Nanobody design against the ribonuclease P protein component from Myxococcia

Target sequence: MSAGFDKSRRILRRDEFLTTQKSGRRLHAPHLVVIVRERGDGDPPRLGLVTSKKTGNAVRRNRIRRVLREVFRLHPELFPLGCEVVIIARESCPALAFTEACAEIRAAFARRRGGDRTPRASAPSNPPGPGGAAT

Starting nanobody, numbered sequentially along the chain: QVQLQESGGGLVQAGGSLRLSCAASGSTENINQMGWYRQAPGKEREFVAGINSAGNTKYADSVKGRFTISRDNDTVYLQMNSLKPEDTAVYYCAAYVWDFRGGGGWKDYWGQGTQVTVSS

Folding the sequences together gives this model.
């Protein structure tokens, strides 16, 4: 029995990544923006990462990406099934520790489950800068 | 390497119930999500229900309120109530493992399927 399509091989592809950023629901955390798009199926979550050049130098950005990838690797259960997720590190994002990143992501998704998104007038609007898509 | 074995399929009259089981064996400690899919003759395979290791569930709209997915260790169950002839299909169990090597990706494993036939 084959899987039937290519969903099992990689985290977000570039077109999925762009679509998720464009049309996904934004969840705000102190240092991250978590963007969620439901695919309409029940397949496992996929992840993409963005870090702005304004977040820091390449070493800082790579460190942040590494921590966020490790959150996904160790705690994929935090990410809702049937969804594609992009996480954007805000310009203000420090060198987050693993436990801080987990807590922010867990809280963001807890707010999503407890009551569907209600836009706030003061929601942050910091644009993400260019960064490598996580893989 | 994960092996999946489904059981519990069969013939049932409309309005009846069946309980499917899927036992996983092998390297099961890294299974992050399990689920059920189905394929009727002449149709594409479709999602039925899924559950992740945190117990979060998702259902296809066509089965909400009638089917319940649950998990006990490495065995996943699908309780199917109020069955309709439209539920007739081969039901497949799937398990998903996150593989971070090669830039990351989900690896999926599938059972061979169990037939469910709902007579009117």
């Amino acid at each position: 029995m084959s899987a039937g399509f290519d969903k099992s091989r990689r985290i977000l592809r570039r077109d999925e990544f762009l679509t998720t950023q464009k049309s996904g629901r934004r969840l705000h955390a102190p240092h991250l923006v978590v963007i969620v798009r439901e695919r309409g199926d029940g397949d496992p979550p996929r992840l993409g990462l963005v870090t702005s050049k304004k977040t820091g130098n390449a070493v800082r950005r790579n460190r942040i990406r590494r921590v966020l990838r490790e959150v996904f690797r160790l705690h994929p259960e935090l990410f809702p099934l049937g969804c594609e997720v992009v996480i954007i590190a805000r310009e203000s994002c420090p060198a987050l520790a693993f436990t801080e990143a987990c807590a922010e992501i867990r809280a963001a998704f807890a707010r999503r489950r407890g009551g569907d998104r209600t836009p706030r007038a003061s929601a942050p609007s910091n644009p993400p800068g260019p960064g490598g898509a996580a893989t | 390497q994960v092996q999946l074995q489904e059981s519990g399929g069969g013939l049932v009259q409309a309005g009846g119930s069946l309980r499917l089981s899927c036992a996983a064996s092998g390297s099961t400690e890294n299974i992050n999500q399990m689920g059920w899919y189905r394929q009727a003759p002449g149709k594409e395979r479709e999602f039925v229900a899924g559950i992740n290791s945190a117990g979060n569930t998702k259902y296809a709209d066509s089965v909400k309120g009638r089917f319940t997915i649950s998990r006990d260790n490495d065995t996943v169950y699908l309780q199917m109530n109020s069955l309709k002839p439209e539920d007739t299909a081969v039901y497949y169990c799937a398990a998903y493992v996150w593989d971070f090597r090669g830039g990351g990706g989900w690896k999926d494993y599938w059972g061979q399927g169990t037939q469910v036939t709902v007579s009117s």

Every structure and binding effect described here is a computer prediction, not a measurement.

What happens when the starting nanobody receives p.Asn56Gln in CDR2 with p.Gly102Trp and p.Gly104Val in CDR3? Result: Predicted affinity is about the same. Gln56 gains a hydrogen bond to the target's Glu77 backbone, Val104 packs against target Leu47, Arg69 and Phe72, and Trp102 finds no lasting contact. The binder shifts, however, losing the salt bridge from its Lys58 to target Glu38 and its Trp106 contact with target Pro76. Gains and losses may cancel. The parent sequence, meaning the best design so far, changes only when a candidate improves on it.

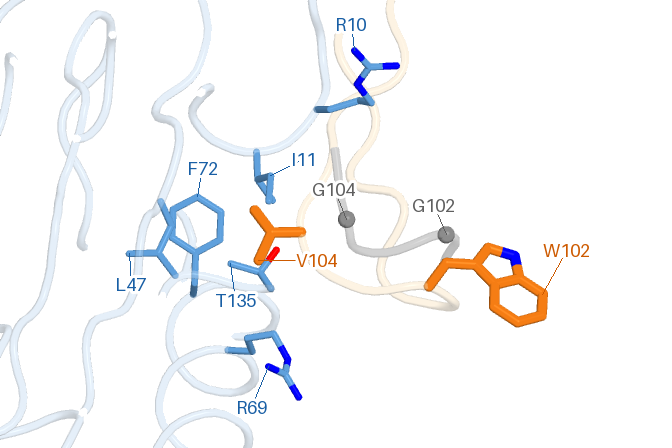
Replacements p.Gly104Val and p.Gly102Trp with target Leu47, Arg69 and Phe72; old side chains are gray, new ones orange and target residues blue. Here and below, any dashes link polar atoms that lie close in one sampled model; the text goes by what most predictions agree on, which may be fewer bonds.

What does p.Gly102Val do alone in CDR3? Result: It is predicted to improve binding and joins the parent sequence. Neither glycine nor valine touches the target steadily here, so contacts do not explain the gain. The pose shifts, and the branched side chain may restrain a glycine-rich loop.

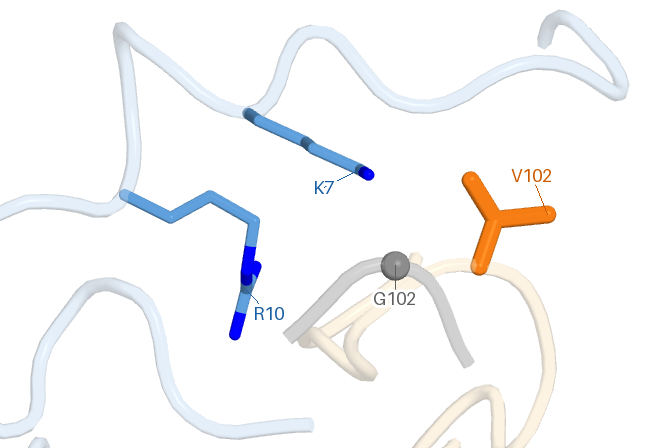
Replacement p.Gly102Val with target Lys7 and Arg10.

How does p.Ser53Lys in CDR2 fare? Result: Predicted affinity hardly moves. Like serine, lysine only grazes target Glu77, forming no salt bridge despite its opposite charge. Binder Tyr96 gains a hydrogen bond to target Asp43, without evident benefit.

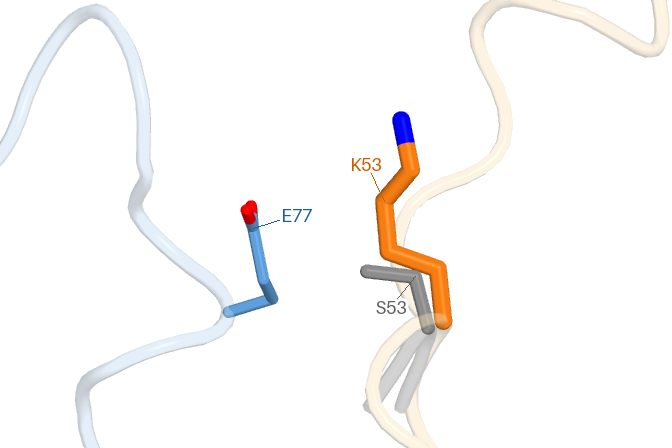
Replacement p.Ser53Lys with target Glu77.

What follows from p.Gly50Ser and p.Asn52Met in CDR2 with p.Asp108Asn in CDR3? Result: Predicted affinity falls sharply, and no reliable complex emerges. In the parent, Asn52 hydrogen-bonds to the target's Glu77 backbone, Gly50 brushes target Leu81, and Asp108 has no steady partner. Losing the asparagine amide is a plausible cause, though not an isolated one.

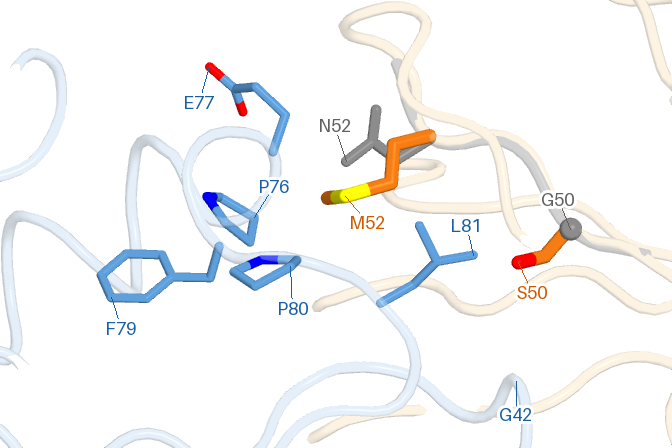
Replacements p.Asn52Met and p.Gly50Ser, laid onto the parent's pose, with target Glu77 and Leu81.

What is the effect of p.Ile51Pro in CDR2? Result: It is predicted to impair binding severely, leaving the pose uncertain. Ile51 scarcely reaches target Leu81, so the damage is probably structural: proline lacks a backbone NH and could distort the strand leading to binder Asn52.

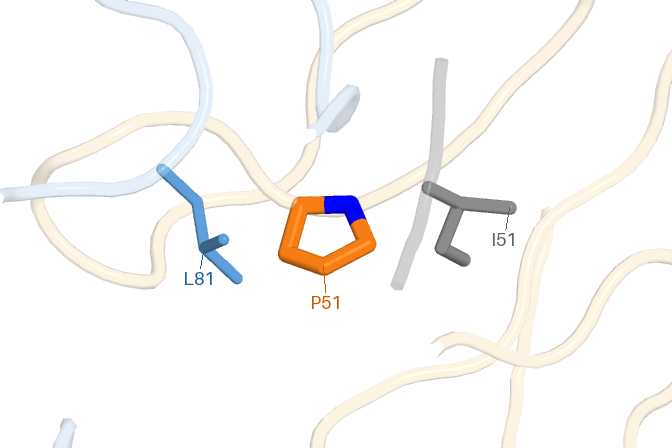
Replacement p.Ile51Pro with target Leu81.

What does p.Trp106Met do in CDR3? Result: Predicted affinity falls. Tryptophan lies against target Pro44, Pro45, Phe72 and Pro76 and hydrogen-bonds to the Pro45 backbone. Methionine keeps only Pro44 and picks up target Arg9, while the shifted binder loses its Asn52 hydrogen bond. This ring-rich patch seems to need a broad, flat partner.

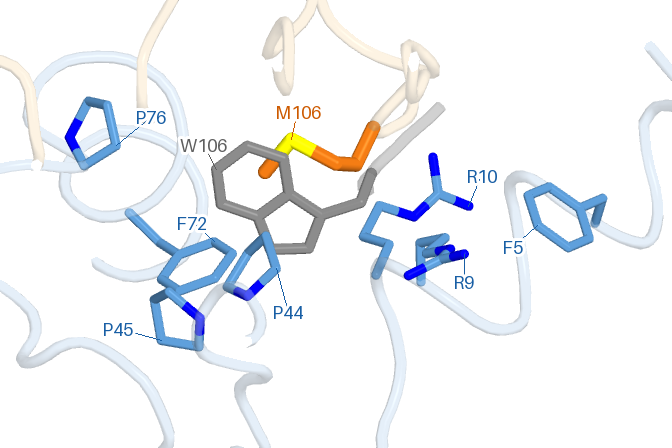
Replacement p.Trp106Met with target Pro44, Pro45, Phe72 and Pro76.

How does a candidate fare with p.Asn52Lys in CDR2 plus p.Arg101Met and p.Trp106Leu in CDR3? Result: The replacements are predicted to impair binding greatly, and the binder cannot be placed reliably. Arg101 has no steady contact in the parent, but Asn52 and Trp106 both hydrogen-bond to the target backbone. Removing them together may explain the loss.

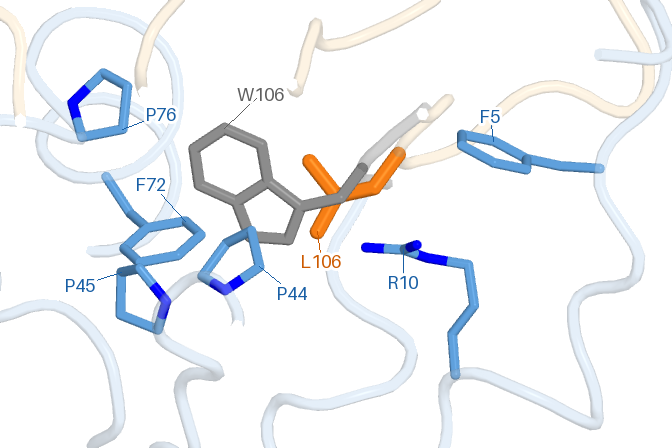
Replacement p.Trp106Leu, laid onto the parent's pose, with target Pro44, Pro45 and Phe72.

What about p.Tyr96Gln, p.Arg101Asn and p.Gly104Ser, all in CDR3? Result: Predicted affinity falls steeply, with no dependable pose. The parent's Tyr96 rests on target Pro44, whereas Arg101 is disengaged and Gly104 merely skims target Phe5. Aromatic rings pack well against proline, so tyrosine may be the main loss.

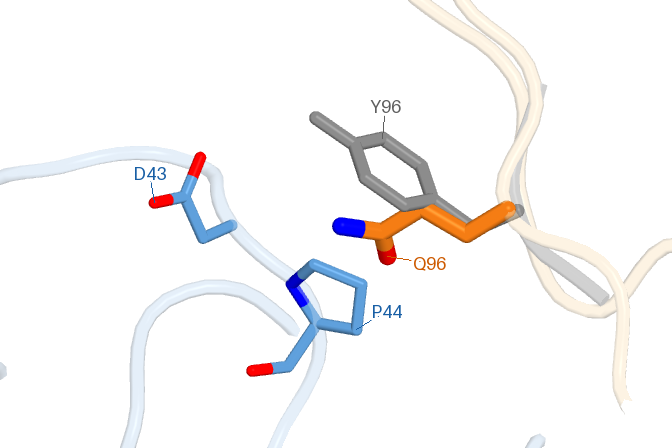
Replacement p.Tyr96Gln, laid onto the parent's pose, with target Asp43 and Pro44.

What comes of p.Gly50Glu and p.Asn52Lys in CDR2 with p.Asp99Ser in CDR3? Result: A large fall in affinity is predicted, and the complex is poorly defined. Asp99 has no steady contact to lose. The other replacements remove the amide that bonds to target Glu77 and put long, charged side chains near hydrophobic target Leu81; either effect could contribute.

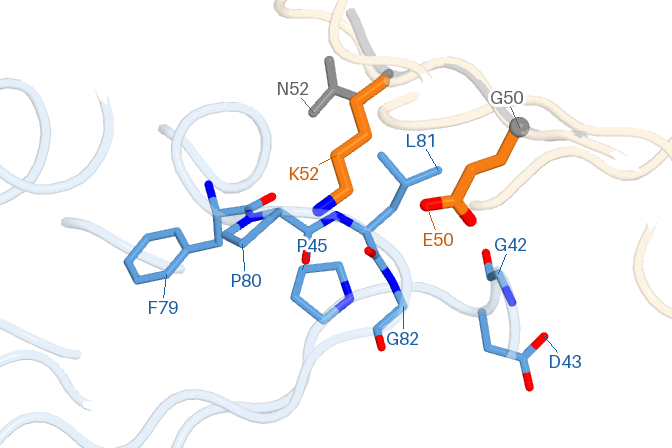
Replacements p.Asn52Lys and p.Gly50Glu, laid onto the parent's pose, with target Phe79 and Leu81.

What happens with p.Ala54Tyr in CDR2 plus p.Gly103Leu and p.Gly105Ile in CDR3? Result: This candidate is predicted to impair binding badly and yields no trustworthy pose. The parent's Ala54 sits against target Glu77, and neither glycine makes steady contact. Crowding at position 54 or a strained CDR3 could be responsible.

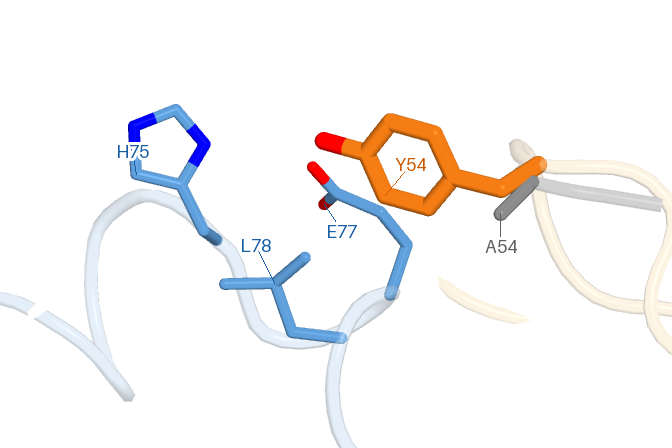
Replacement p.Ala54Tyr, laid onto the parent's pose, with target Glu77 and Leu78.

How does p.Ala54Lys fare alone? Result: Predicted affinity falls a long way, and the pose is again unresolved. Lysine might seem a natural partner for target Glu77, but the spot where alanine's methyl group rests probably has no room for it.

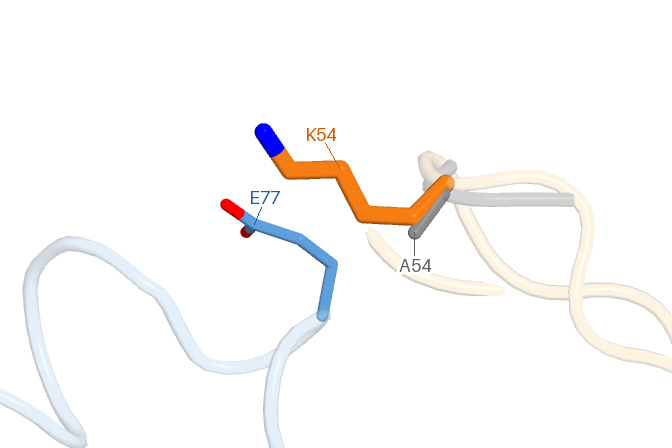
Replacement p.Ala54Lys, laid onto the parent's pose, with target Glu77.

What do p.Asn32Asp in CDR1, p.Asn52Ser in CDR2 and p.Asp99Gly in CDR3 do together? Result: They are predicted to impair binding heavily, with no convincing complex. Asp99 is disengaged in the parent, while Asn32 touches target Pro76. Aspartate there might repel neighboring target Glu77, and Ser52 may be too short to reach that residue's backbone.

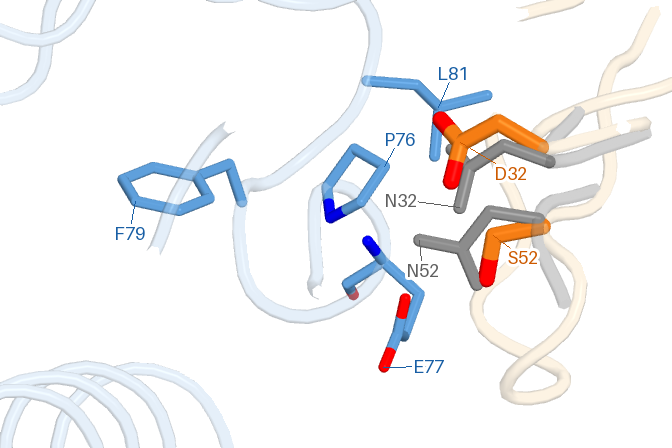
Replacements p.Asn32Asp and p.Asn52Ser, laid onto the parent's pose, with target Pro76 and Glu77.

What does p.Trp106Leu do on its own? Result: Predicted affinity falls. Of tryptophan's target partners, leucine retains only Pro44. As the binder shifts, its Asn32 leaves target Pro76, its Trp98 leaves target Arg73, and its Asn56 takes over from Asn52 in bonding to the target's Glu77 backbone. As with methionine, hydrophobicity alone appears insufficient.

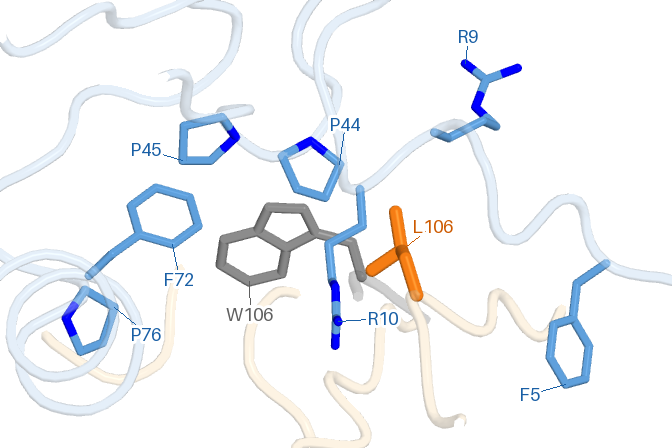
Replacement p.Trp106Leu with target Pro44, Pro45, Phe72 and Pro76.

What follows from p.Asn32Lys in CDR1, p.Asn56Asp in CDR2 and p.Gly104Ser in CDR3? Result: Little change in binding is predicted. Lys32 preserves the contact with target Pro76, Asp56 turns a glancing contact with target Arg113 into a salt bridge, and Ser104 only brushes target Arg10. In the shifted pose, binder Arg45 and Trp110 meet target Phe5. Extra contacts do not guarantee a predicted gain.

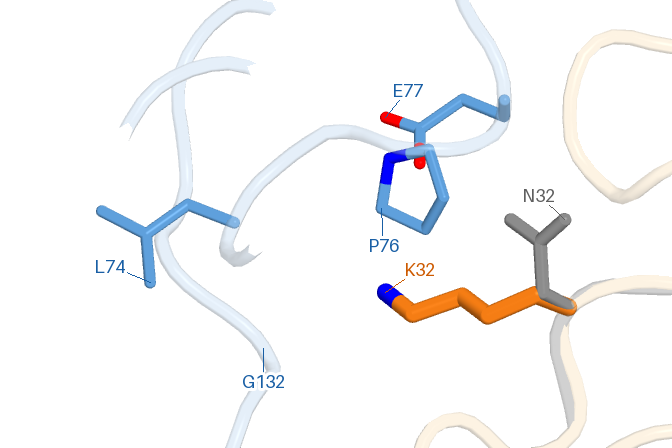
Replacement p.Asn32Lys, with the parent laid onto the new pose, and target Pro76 and Glu77.

How do p.Gly50Ser and p.Ala54Ile in CDR2 fare with p.Gly105Asn in CDR3? Result: Predicted affinity falls markedly, and no clear pose remains. The parent's glycines make little or no contact. Isoleucine, like tyrosine and lysine, may overfill alanine's place against target Glu77, though the accompanying replacements could share the blame.

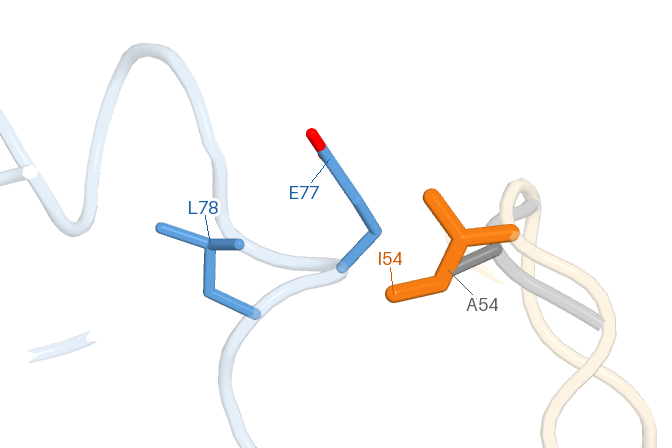
Replacement p.Ala54Ile, laid onto the parent's pose, with target Glu77 and Leu78.

What is the effect of p.Asn56Glu in CDR2 with p.Trp98Ser and p.Phe100Tyr in CDR3? Result: The combination is predicted to impair binding. Position 98 trades packing on target Phe72 and Arg73 for a hydrogen bond to the Arg73 backbone. Tyr100 keeps phenylalanine's contact with target Arg73, bonds to it through its own backbone and reaches target Leu74. Glu56 stays peripheral, and in the shifted pose binder Asp108 forms a salt bridge with target Arg9. These gains may not repay the lost hydrophobic cover on Phe72.

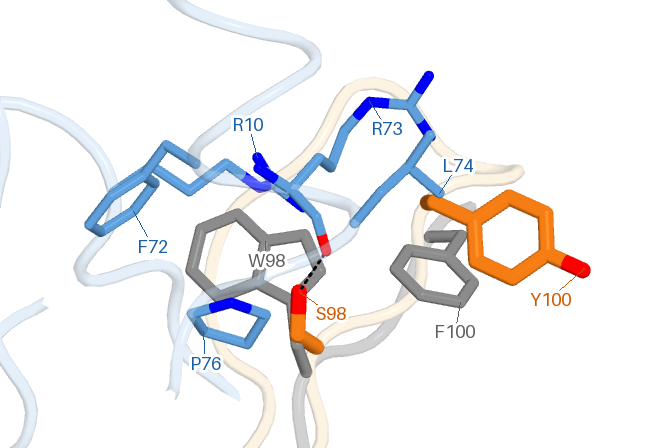
Replacements p.Trp98Ser and p.Phe100Tyr with target Phe72, Arg73 and Leu74.

What happens with p.Trp98Leu, p.Phe100Pro and p.Asp108Ala in CDR3? Result: Predicted affinity rises, and all three enter the parent sequence. In an adjusted pose, Leu98 keeps tryptophan's contacts with target Phe72 and Arg73 and adds Pro76. Pro100 largely gives up target Arg73, and position 108 remains disengaged. Leucine may fit this helix better, and proline may stiffen the loop, but their contributions cannot be separated.

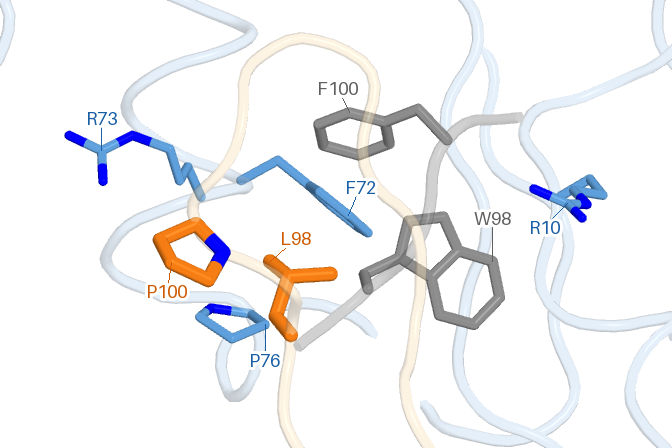
Replacements p.Trp98Leu and p.Phe100Pro with target Phe72, Arg73 and Pro76.

What comes of p.Gly103Phe, p.Gly104Asn and p.Gly105Ser in CDR3? Result: They are predicted to improve binding and are carried forward. The glycines made little or no contact. Now, with the pose shifted, Phe103 packs against target Leu47, Arg69 and Phe72, while Asn104 meets target Arg46 and Leu47 and hydrogen-bonds to the Leu47 backbone. Ser105 only grazes target Lys7 and Arg10. Together they appear to turn an idle stretch of loop into binding surface.

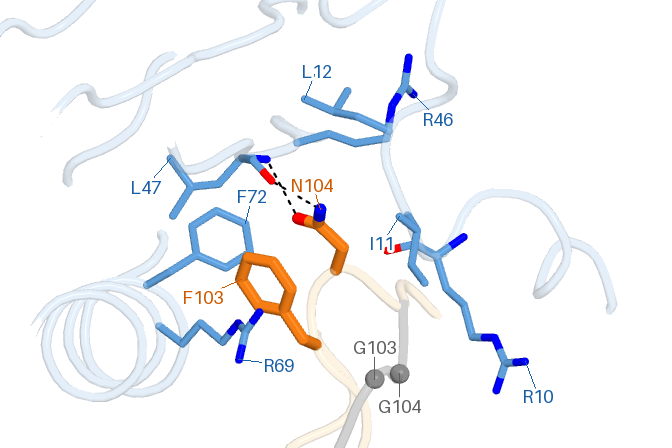
Replacements p.Gly104Asn and p.Gly103Phe, with the parent laid onto the new pose, and target Arg46, Leu47, Arg69 and Phe72.

This candidate is the best overall, with a confidently modelled interface and far better predicted binding than the start. It carries p.Trp98Leu, p.Phe100Pro, p.Gly102Val, p.Gly103Phe, p.Gly104Asn, p.Gly105Ser and p.Asp108Ala.

Final nanobody: QVQLQESGGGLVQAGGSLRLSCAASGSTENINQMGWYRQAPGKEREFVAGINSAGNTKYADSVKGRFTISRDNDTVYLQMNSLKPEDTAVYYCAAYVLDPRVFNSWKAYWGQGTQVTVSS

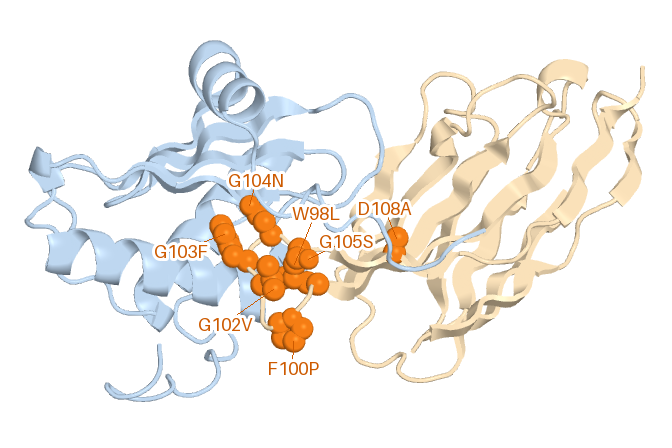
The whole final complex, with the target pale blue, the binder pale orange and side chains that differ from the start as orange spheres.

For this target, the predictions favor hydrophobic CDR3 side chains around target Phe72: binder Trp106 across target Pro44, Pro45 and Pro76, Leu98 along the helix, and Phe103 toward target Leu47 and Arg69. Binder Tyr96 adds an aromatic contact with target Pro44, and Val102 helps without a steady contact. Polar groups suit the target's backbone, with binder Gln33, Asn52 and Asn104 bonding to Gly42, Glu77 and Leu47, respectively. Binder Tyr37 and Lys58 pair with target Asp43 and Glu38, although neither is varied here.

The predictions argue against aliphatic substitutes for binder Trp106, proline at 51 and lysine at 54. On evidence from combined replacements only, they also discourage other bulky residues at 54, replacing Gly50, Asn52 or Tyr96, and a small polar residue at 98.